# Mutational analysis of a nanobody designed against ClpS

The target is the ATP-dependent Clp protease adaptor ClpS from an unclassified Bradyrhizobium, possibly a single domain of it: MLEVLVFNDDVTPMDFVVNVLERVFGKSRDEAIKIMLEAHHDGQASCGVYAETHARDLASRAKVCAEQAGHPLKFSVAKATPSG

The starting binder is a nanobody (VHH): QVQLVESGGGLVQAGGSLRLSCAASGSTSSIYYVGWYRQAPGKERELVAAISWDTGFAYYADSVKGRFTISRDNAKNTVYLQMNSLKPEDTAVYYCAAVLYHTSSPYWGQGTQVTVSS

Backbone model:
Amino acid sequence: MLEVLVFNDDVTPMDFVVNVLERVFGKSRDEAIKIMLEAHHDGQASCGVYAETHARDLASRAKVCAEQAGHPLKFSVAKATPSG
Amino acid sequence: QVQLVESGGGLVQAGGSLRLSCAASGSTSSIYYVGWYRQAPGKERELVAAISWDTGFAYYADSVKGRFTISRDNAKNTVYLQMNSLKPEDTAVYYCAAVLYHTSSPYWGQGTQVTVSS
Repeated sequence: MLEVLVFNDDVTPMDFVVNVLERVFGKSRDEAIKIMLEAHHDGQASCGVYAETHARDLASRAKVCAEQAGHPLKFSVAKATPSG
Repeated sequence: QVQLVESGGGLVQAGGSLRLSCAASGSTSSIYYVGWYRQAPGKERELVAAISWDTGFAYYADSVKGRFTISRDNAKNTVYLQMNSLKPEDTAVYYCAAVLYHTSSPYWGQGTQVTVSS
């Protein structure tokens, strides 16, 4: 299982981040806003924990969305915290 | 550009209530969300509650669910935080923040002190 992380930056519009979390990760509006605000507050936030292939696919699709919109928004994958 | 002014803070005994106000001015039609944050001495600023500008959907941190209510008066461009059943651990400076469409950072108010005595 891998965790997908989103990282705060000072350029990407916050409403765009919410839209990506909804469209790519299937988050509800309120979940997406929570994740976006956590990233803004903490520098990063979890988008969720997924099977490895799915996590890599989601992160890749989110990166493409950001690149197509011209934003520096970053996503990465990391080993999920055990029992986590 | 948006300017935010908080008010309504003060000293209250545990179990009491306060109502905070956040009056927004400027480009308020561009507001996406308004949130209330708090920062206690020696602690990091944390999100307490947020409200969607157009739908009224509200988010609450687990620590305040059932005790705090966020609301908006569209005619006054003002967001309220009703704080009930206050605890000493709610003591903090409370800030409102406006998130605007197509912006990368919130606009912050100056903050209002809330002190809850035991």

Residues are numbered sequentially along each chain, not by an antibody scheme. The site on ClpS is mostly helical. One part comprises Met14, Asp15 and Val18, beside the loop residues Asp10, Val11 and Pro13; the other runs from Arg29 to His41 and mixes charged side chains with the nonpolar Ile33, Met36 and Leu37. Initially, the binder's CDR1 meets target Asp15 and Ile33, its CDR2 meets Asp30 and Lys34, and its CDR3 reaches Asp10, Val11, Met14, Asp15 and His40. Its framework touches target Leu37 and His41.

All structures and changes in binding described here are computed, not measured in the laboratory. Every mutation is in the binder, and each variant is made from, and compared with, the best design so far.

(1) Mutating threonine 55 to asparagine in CDR2 and histidine 102 to glycine in CDR3 leaves predicted binding about the same. Thr55 has no steady contact with ClpS, and Asn55 only grazes target Asp30. Position 102 hydrogen-bonds to target Asp15 through its backbone, which glycine can do as well as histidine. The starting design is retained.

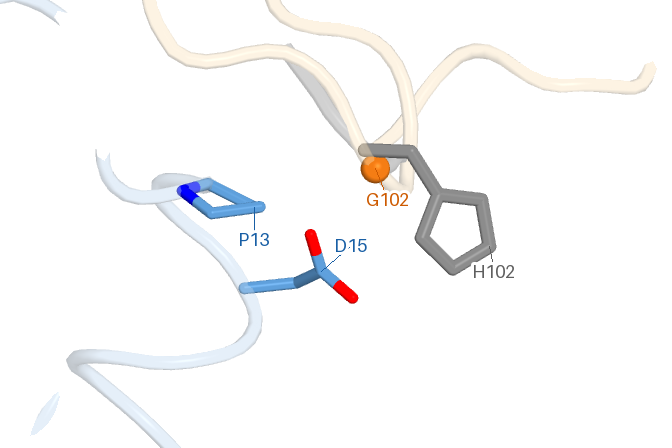
Histidine 102 to glycine near target Pro13 and Asp15, with the old side chain in gray, the new in orange and target residues in blue. Each close-up shows one of several predicted models, with close polar atoms joined by dashes; the description keeps to bonds found in a majority of the models.

(2) Changing aspartate 54 to glutamate in CDR2 makes no appreciable difference to the ranking. The mutation keeps the negative charge and lengthens the side chain, but neither residue holds a steady contact with the target, so the extra reach appears to go unused.

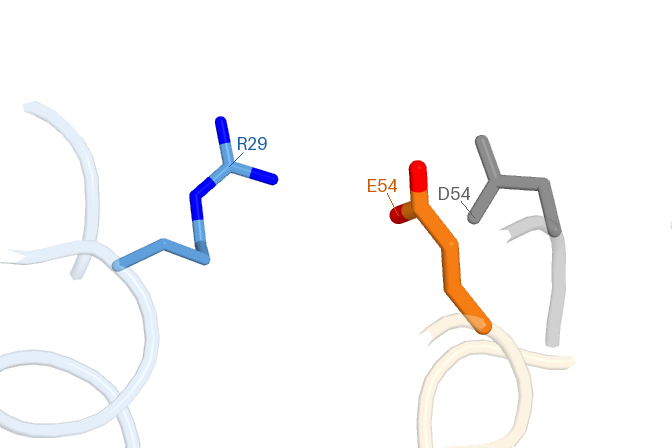
Aspartate 54 to glutamate, shown with target Arg29.

(3) On its own, histidine 102 to glycine performs on a par with the starting design in silico. The backbone hydrogen bond to target Asp15 again survives, suggesting that the imidazole ring is dispensable. Elsewhere, a salt bridge appears between binder Asp54 and target Arg29, without an accompanying gain. The mutation is not kept.

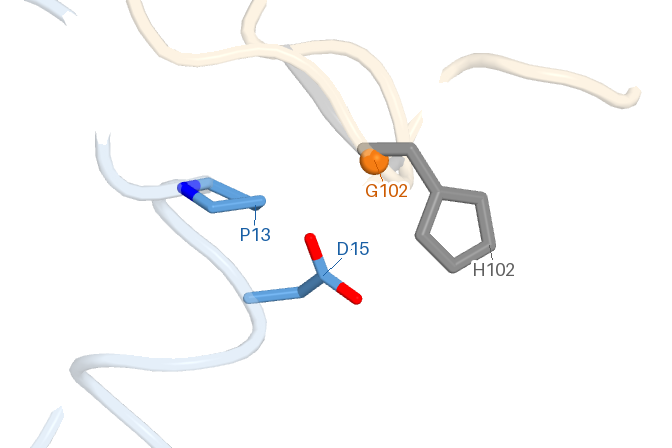
Histidine 102 to glycine, shown with target Pro13 and Asp15.

(4) Tyrosine 33 to lysine, in CDR1, is predicted to destabilize the complex. The tyrosine rests against target Ile33, whereas the lysine variant cannot be placed on ClpS with confidence. Replacing a broad ring with a flexible, charged chain probably suits this nonpolar neighbor poorly, although there are no reliable new contacts to confirm it.

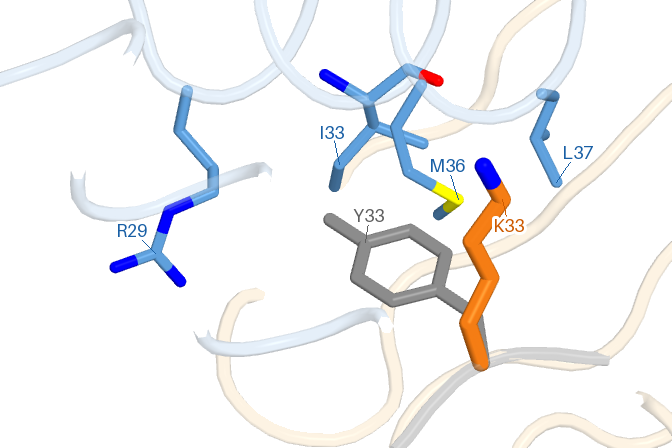
Tyrosine 33 to lysine, overlaid on the earlier design's pose, with target Arg29, Ile33, Met36 and Leu37.

(5) With tyrosine 59 to threonine in CDR2, the design ranks about where it did. The tyrosine lies against target Lys34, while the shorter threonine merely brushes Lys34 and Leu37. The ring's packing thus seems to contribute little in this pose, and the starting design remains the reference.

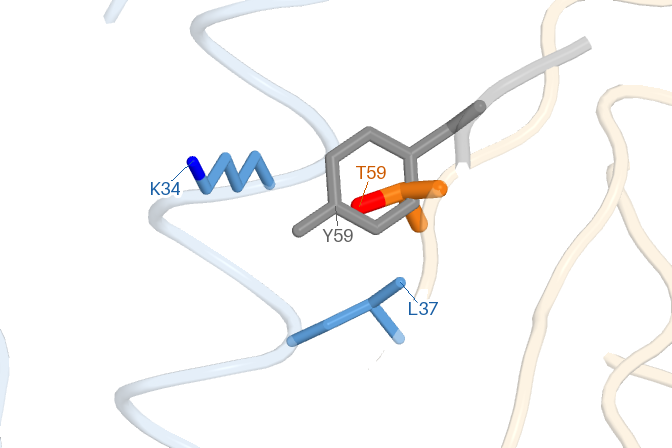
Tyrosine 59 to threonine, shown with target Lys34 and Leu37.

(6) The CDR3 pair of valine 99 to tyrosine and serine 104 to valine brings neither a predicted gain nor a loss. Tyr99 keeps the contact with target Met14 and extends to Leu37. Val104 stays against target Asp10 and Val11 and adds Thr12, but lacks the hydroxyl with which serine bonds to the Asp10 backbone. Added packing may offset the lost bond, or both mutations may be neutral. Neither is adopted.

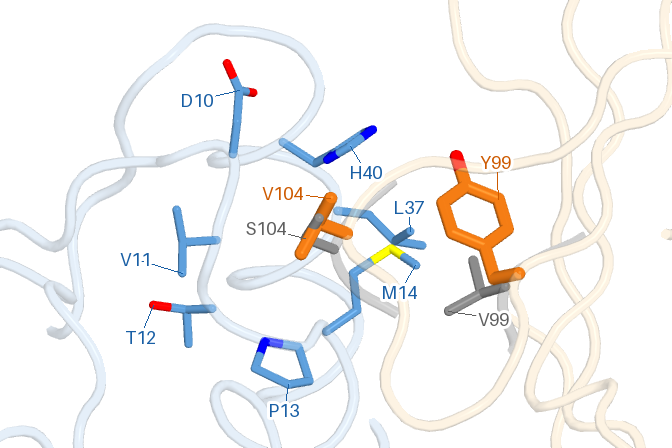
Valine 99 to tyrosine and serine 104 to valine, shown with target residues including Asp10, Val11, Thr12, Met14 and Leu37.

(7) For tyrosine 33 to phenylalanine, predicted binding is stronger. The pose shifts, and the ring moves from target Ile33 to Met14, Met36 and Leu37. Without a hydroxyl that needs water or a polar partner, it can presumably settle among these hydrophobic side chains. Binder Tyr37 gains a hydrogen bond to target His40, and binder Asp54 a salt bridge to Arg29, while binder Phe57 replaces Tyr59 against target Lys34. This variant becomes the best design so far.

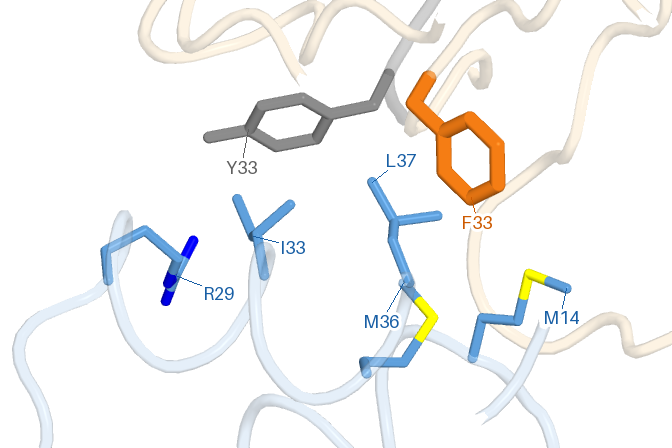
Tyrosine 33 to phenylalanine, shown with target Met14, Arg29, Ile33, Met36 and Leu37.

(8) Serine 104 to aspartate underperforms in silico. In the current pose, the serine hydrogen-bonds to the backbone of target Asp10 and Val11 and lies against Val11; with aspartate, no dependable pose emerges. Because valine is tolerated here in variant 6, loss of the hydroxyl is unlikely to be the whole explanation. A negative charge beside target Asp10 is the more plausible problem.

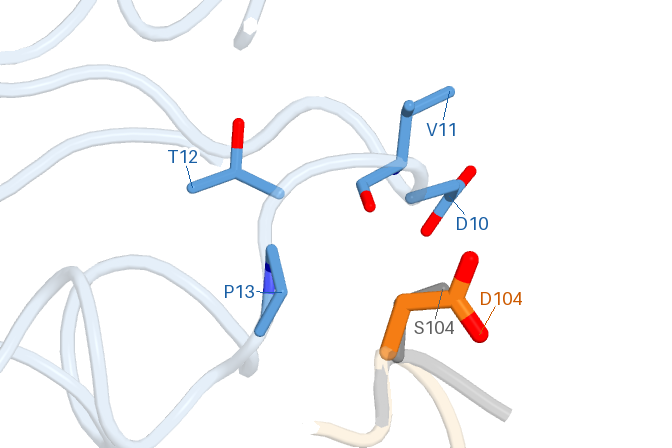
Serine 104 to aspartate, shown with target Asp10, Val11, Thr12 and Pro13.

(9) Mutation of tyrosine 32 to lysine in CDR1 gives a predicted loss. The tyrosine now covers target Met14, Asp15 and Val18, and its replacement leaves the binding pose uncertain. Although lysine could in principle pair with Asp15, the result suggests that ring packing on the neighboring nonpolar residues is worth more than a complementary charge.

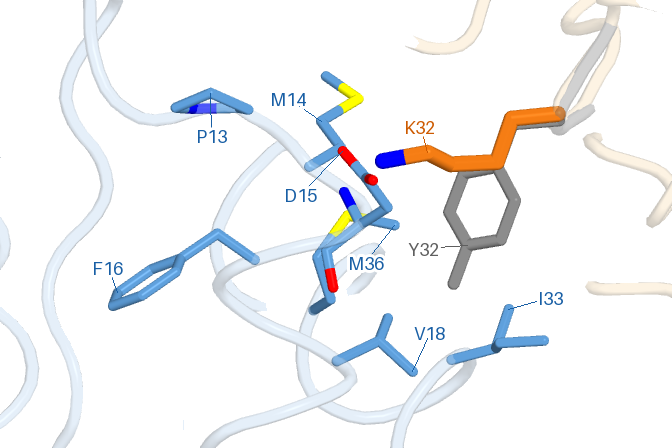
Tyrosine 32 to lysine, overlaid on the earlier design's pose, with target residues including Met14, Asp15 and Val18.

(10) The variant carrying tyrosine 32 to phenylalanine ranks better. Phe32 preserves the contacts with target Met14, Asp15 and Val18 and also reaches Ile33. The two side chains differ only by a hydroxyl, so the likely advantage is a wholly nonpolar ring that is easier to bury against ClpS. Phe32 is carried forward together with Phe33.

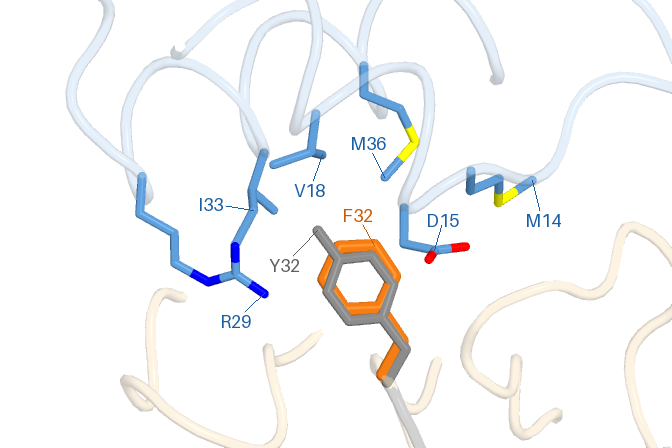
Tyrosine 32 to phenylalanine, shown with target residues including Met14, Asp15, Val18 and Ile33.

(11) Combining threonine 55 to asparagine with threonine 103 to serine in CDR3 leaves the ranking essentially unchanged. Thr55 by now hydrogen-bonds to target Asp30, and asparagine does the same. At position 103, either residue only skims target Pro13, Met14 and Asp15. These polar substitutions appear to preserve the existing roles, and they are set aside.

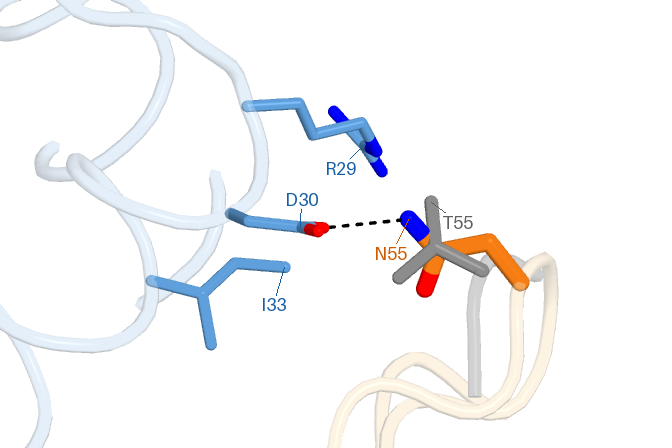
Threonine 55 to asparagine, shown with target Arg29, Asp30 and Ile33.

(12) Histidine 102 to glycine, made in the design with both CDR1 phenylalanines, is neutral in silico. Here the histidine bonds to target Asp15 through its side chain as well as its backbone. Glycine keeps only the backbone bond, which implies that the side-chain interaction adds little. His102 stays in place.

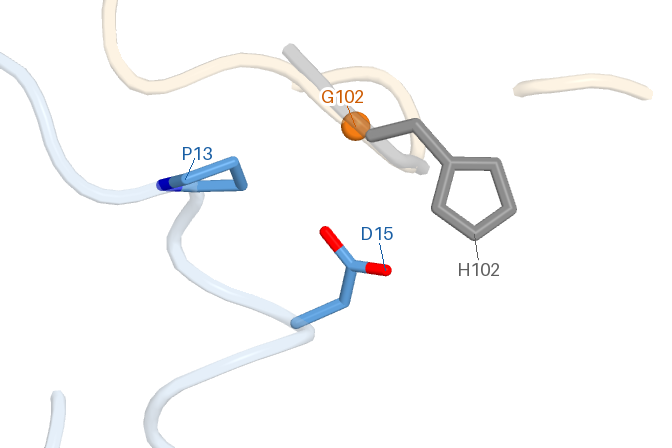
Histidine 102 to glycine, shown with target Pro13 and Asp15.

(13) Serine 52 to isoleucine, in CDR2, produces a large predicted gain. The small, polar serine scarcely reaches target Ile33, whereas isoleucine packs against it, and binder Phe32 now also contacts target Met36. Binder Thr55 loses its hydrogen bond to target Asp30, and binder Phe57 its contact with Lys34. Fuller hydrophobic coverage appears to outweigh these losses easily, and the variant is the new best design so far.

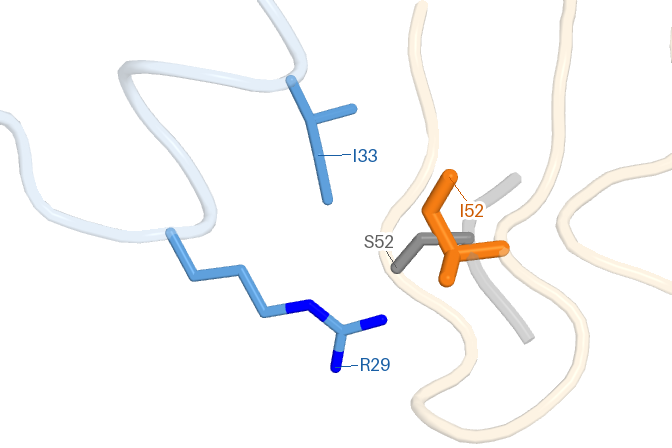
Serine 52 to isoleucine, shown with target Arg29 and Ile33.

(14) When phenylalanine 32 to tyrosine restores the original residue, predicted binding is much weaker. Phe32 lies against target Met14, Asp15, Val18, Ile33 and Met36, but tyrosine retains only Asp15. A hydrogen bond from binder Glu46 to target His41 also disappears. As variant 10 suggests, the hydroxyl seems to keep the ring from seating in this nonpolar patch. Phe32 is retained.

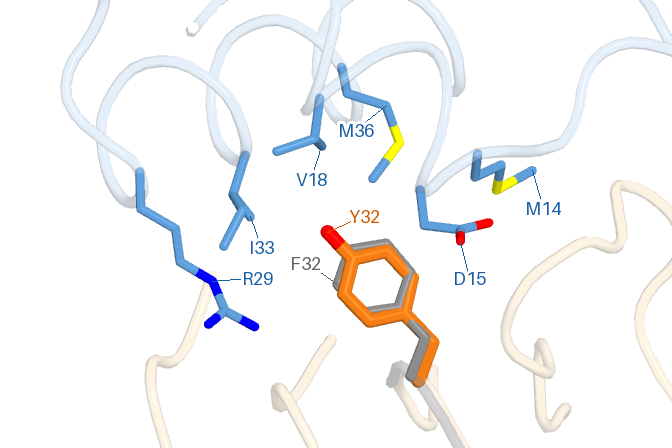
Phenylalanine 32 to tyrosine, shown with target Met14, Asp15, Val18, Arg29, Ile33 and Met36.

(15) Phenylalanine 33 to aspartate ranks far worse. The phenylalanine sits on target Met14 and Leu37, and the aspartate variant yields no trustworthy pose. A short carboxylate would supply little packing and be costly to strip of water. Together with the lysine of variant 4, this suggests that neither sign of charge suits the position.

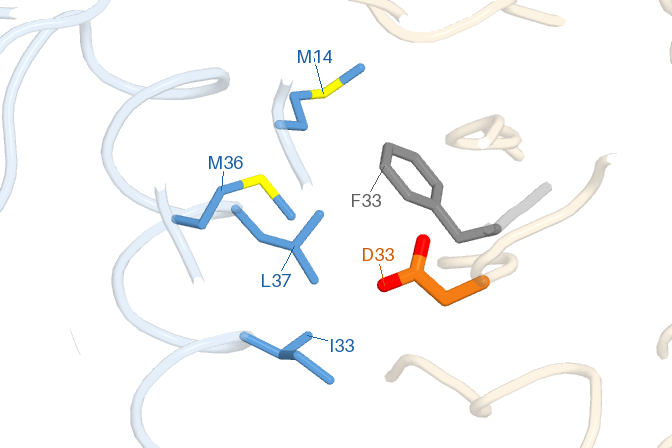
Phenylalanine 33 to aspartate, shown with target Met14, Ile33, Met36 and Leu37.

(16) Phenylalanine 33 to threonine is predicted to destabilize the complex greatly. The ring that covers target Met14 and Leu37 is gone, and the binder's placement is again uncertain. Threonine is uncharged, so charge alone cannot explain the losses at this position. The series points to a need for both bulk and nonpolar character, and Phe33 remains.

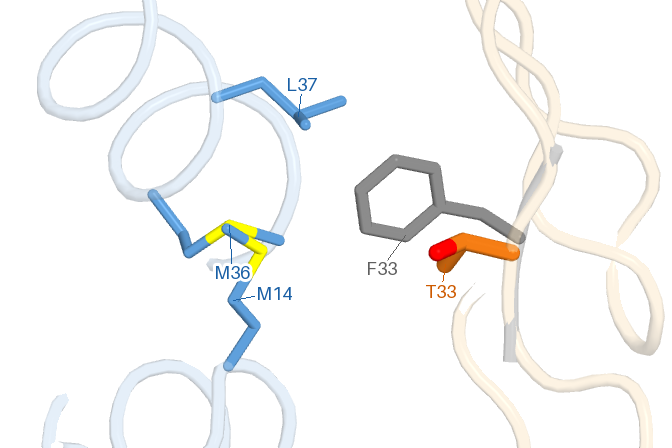
Phenylalanine 33 to threonine, overlaid on the earlier design's pose, with target Met14, Met36 and Leu37.

(17) Together, isoleucine 52 to leucine and tyrosine 59 to proline underperform by a wide margin in silico. Leu52 still packs against target Ile33, but Pro59 only grazes Leu37, whereas Tyr59 lies against Leu37 and Glu38. Binder Phe32 loses target Met36, and binder Tyr37 loses its hydrogen bond and packing with His40, although binder Phe57 regains Lys34. Proline may distort the backbone, or leucine's different branching may shift the fit. The effects cannot be separated, and both mutations are dropped.

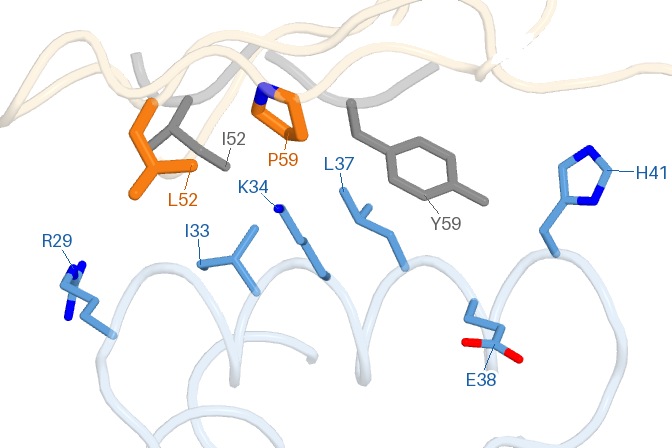
Isoleucine 52 to leucine and tyrosine 59 to proline, shown with target residues including Ile33, Lys34, Leu37 and Glu38.

(18) Tyrosine 59 to tryptophan, paired with threonine 103 to serine, outperforms the best design so far in silico. The larger ring keeps target Leu37, gives up Glu38 and reaches Lys34 and His41. Binder Glu46, Leu47 and Phe57 gain packing on target His41, His40 and Lys34, respectively. In CDR3, Ser103 lacks the backbone hydrogen bond that Thr103 makes with target Met14, and Ser104 loses its bonds to the target's Asp10 and Val11 backbone. Broader packing along the helix may outweigh these losses, but neither mutation is tested alone, so the gain belongs to the pair. Both are carried forward.

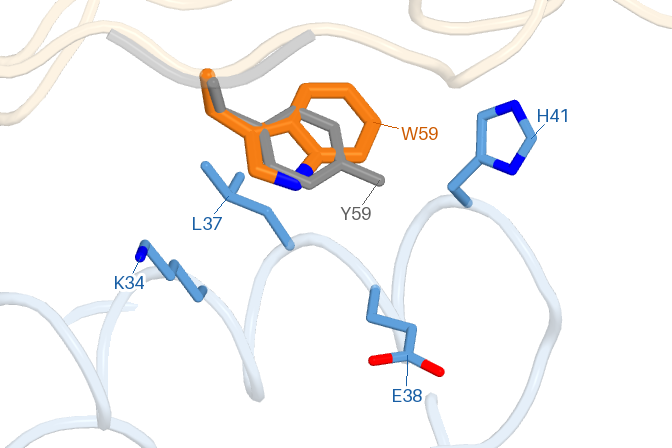
Tyrosine 59 to tryptophan, shown with target Lys34, Leu37, Glu38 and His41.

(19) In this setting, aspartate 54 to glutamate has no evident effect on predicted binding. As in variant 2, neither acidic side chain engages the target steadily, so a longer chain does not secure a salt bridge to target Arg29. Asp54 is kept.

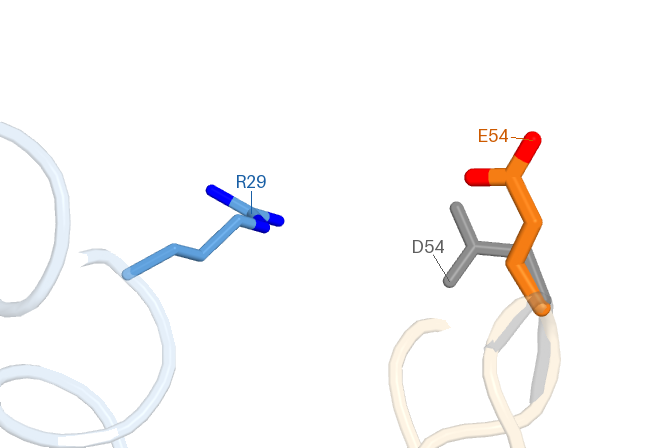
Aspartate 54 to glutamate, shown with target Arg29.

The best design overall is variant 18, which differs from the start by Phe32, Phe33, Ile52, Trp59 and Ser103. It ranks far better than the starting nanobody, and its interface is predicted with confidence.

Its sequence is: QVQLVESGGGLVQAGGSLRLSCAASGSTSSIFFVGWYRQAPGKERELVAAIIWDTGFAWYADSVKGRFTISRDNAKNTVYLQMNSLKPEDTAVYYCAAVLYHSSSPYWGQGTQVTVSS

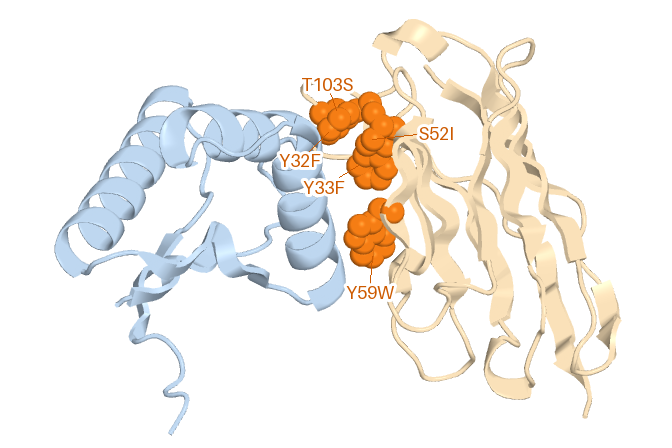
The whole final complex, with ClpS in pale blue, the binder in pale orange and side chains that differ from the start as orange spheres.

For this site, the predictions favor a binder that covers the hydrophobic surface formed by target Met14, Val18, Ile33, Met36 and Leu37. Binder positions 32, 33 and 52 carry the clearest effects. Phenylalanine is preferred at both 32 and 33, the first lying on target Met14, Asp15, Val18 and Met36 and the second on Met14 and Leu37. At 52, isoleucine is strongly preferred to serine opposite target Ile33. Tryptophan at 59, spanning target Lys34, Leu37 and His41, is favored in combination with Ser103.

Around this core, the modelled complex has hydrogen bonds from binder Tyr37 to target His40, Glu46 to His41, Tyr101 to Arg29 and His102 to Asp15. Of these binder residues only His102 is varied, and its backbone bond appears sufficient. The conservative changes at 54 and 55 offer no predicted benefit.

The predictions disfavor tyrosine or lysine at 32 and 33, aspartate or threonine at 33, aspartate at 104 beside target Asp10, and the combination of Leu52 with Pro59. Above all, they favor large nonpolar side chains at the center of the interface, where even an added hydroxyl is expected to weaken binding.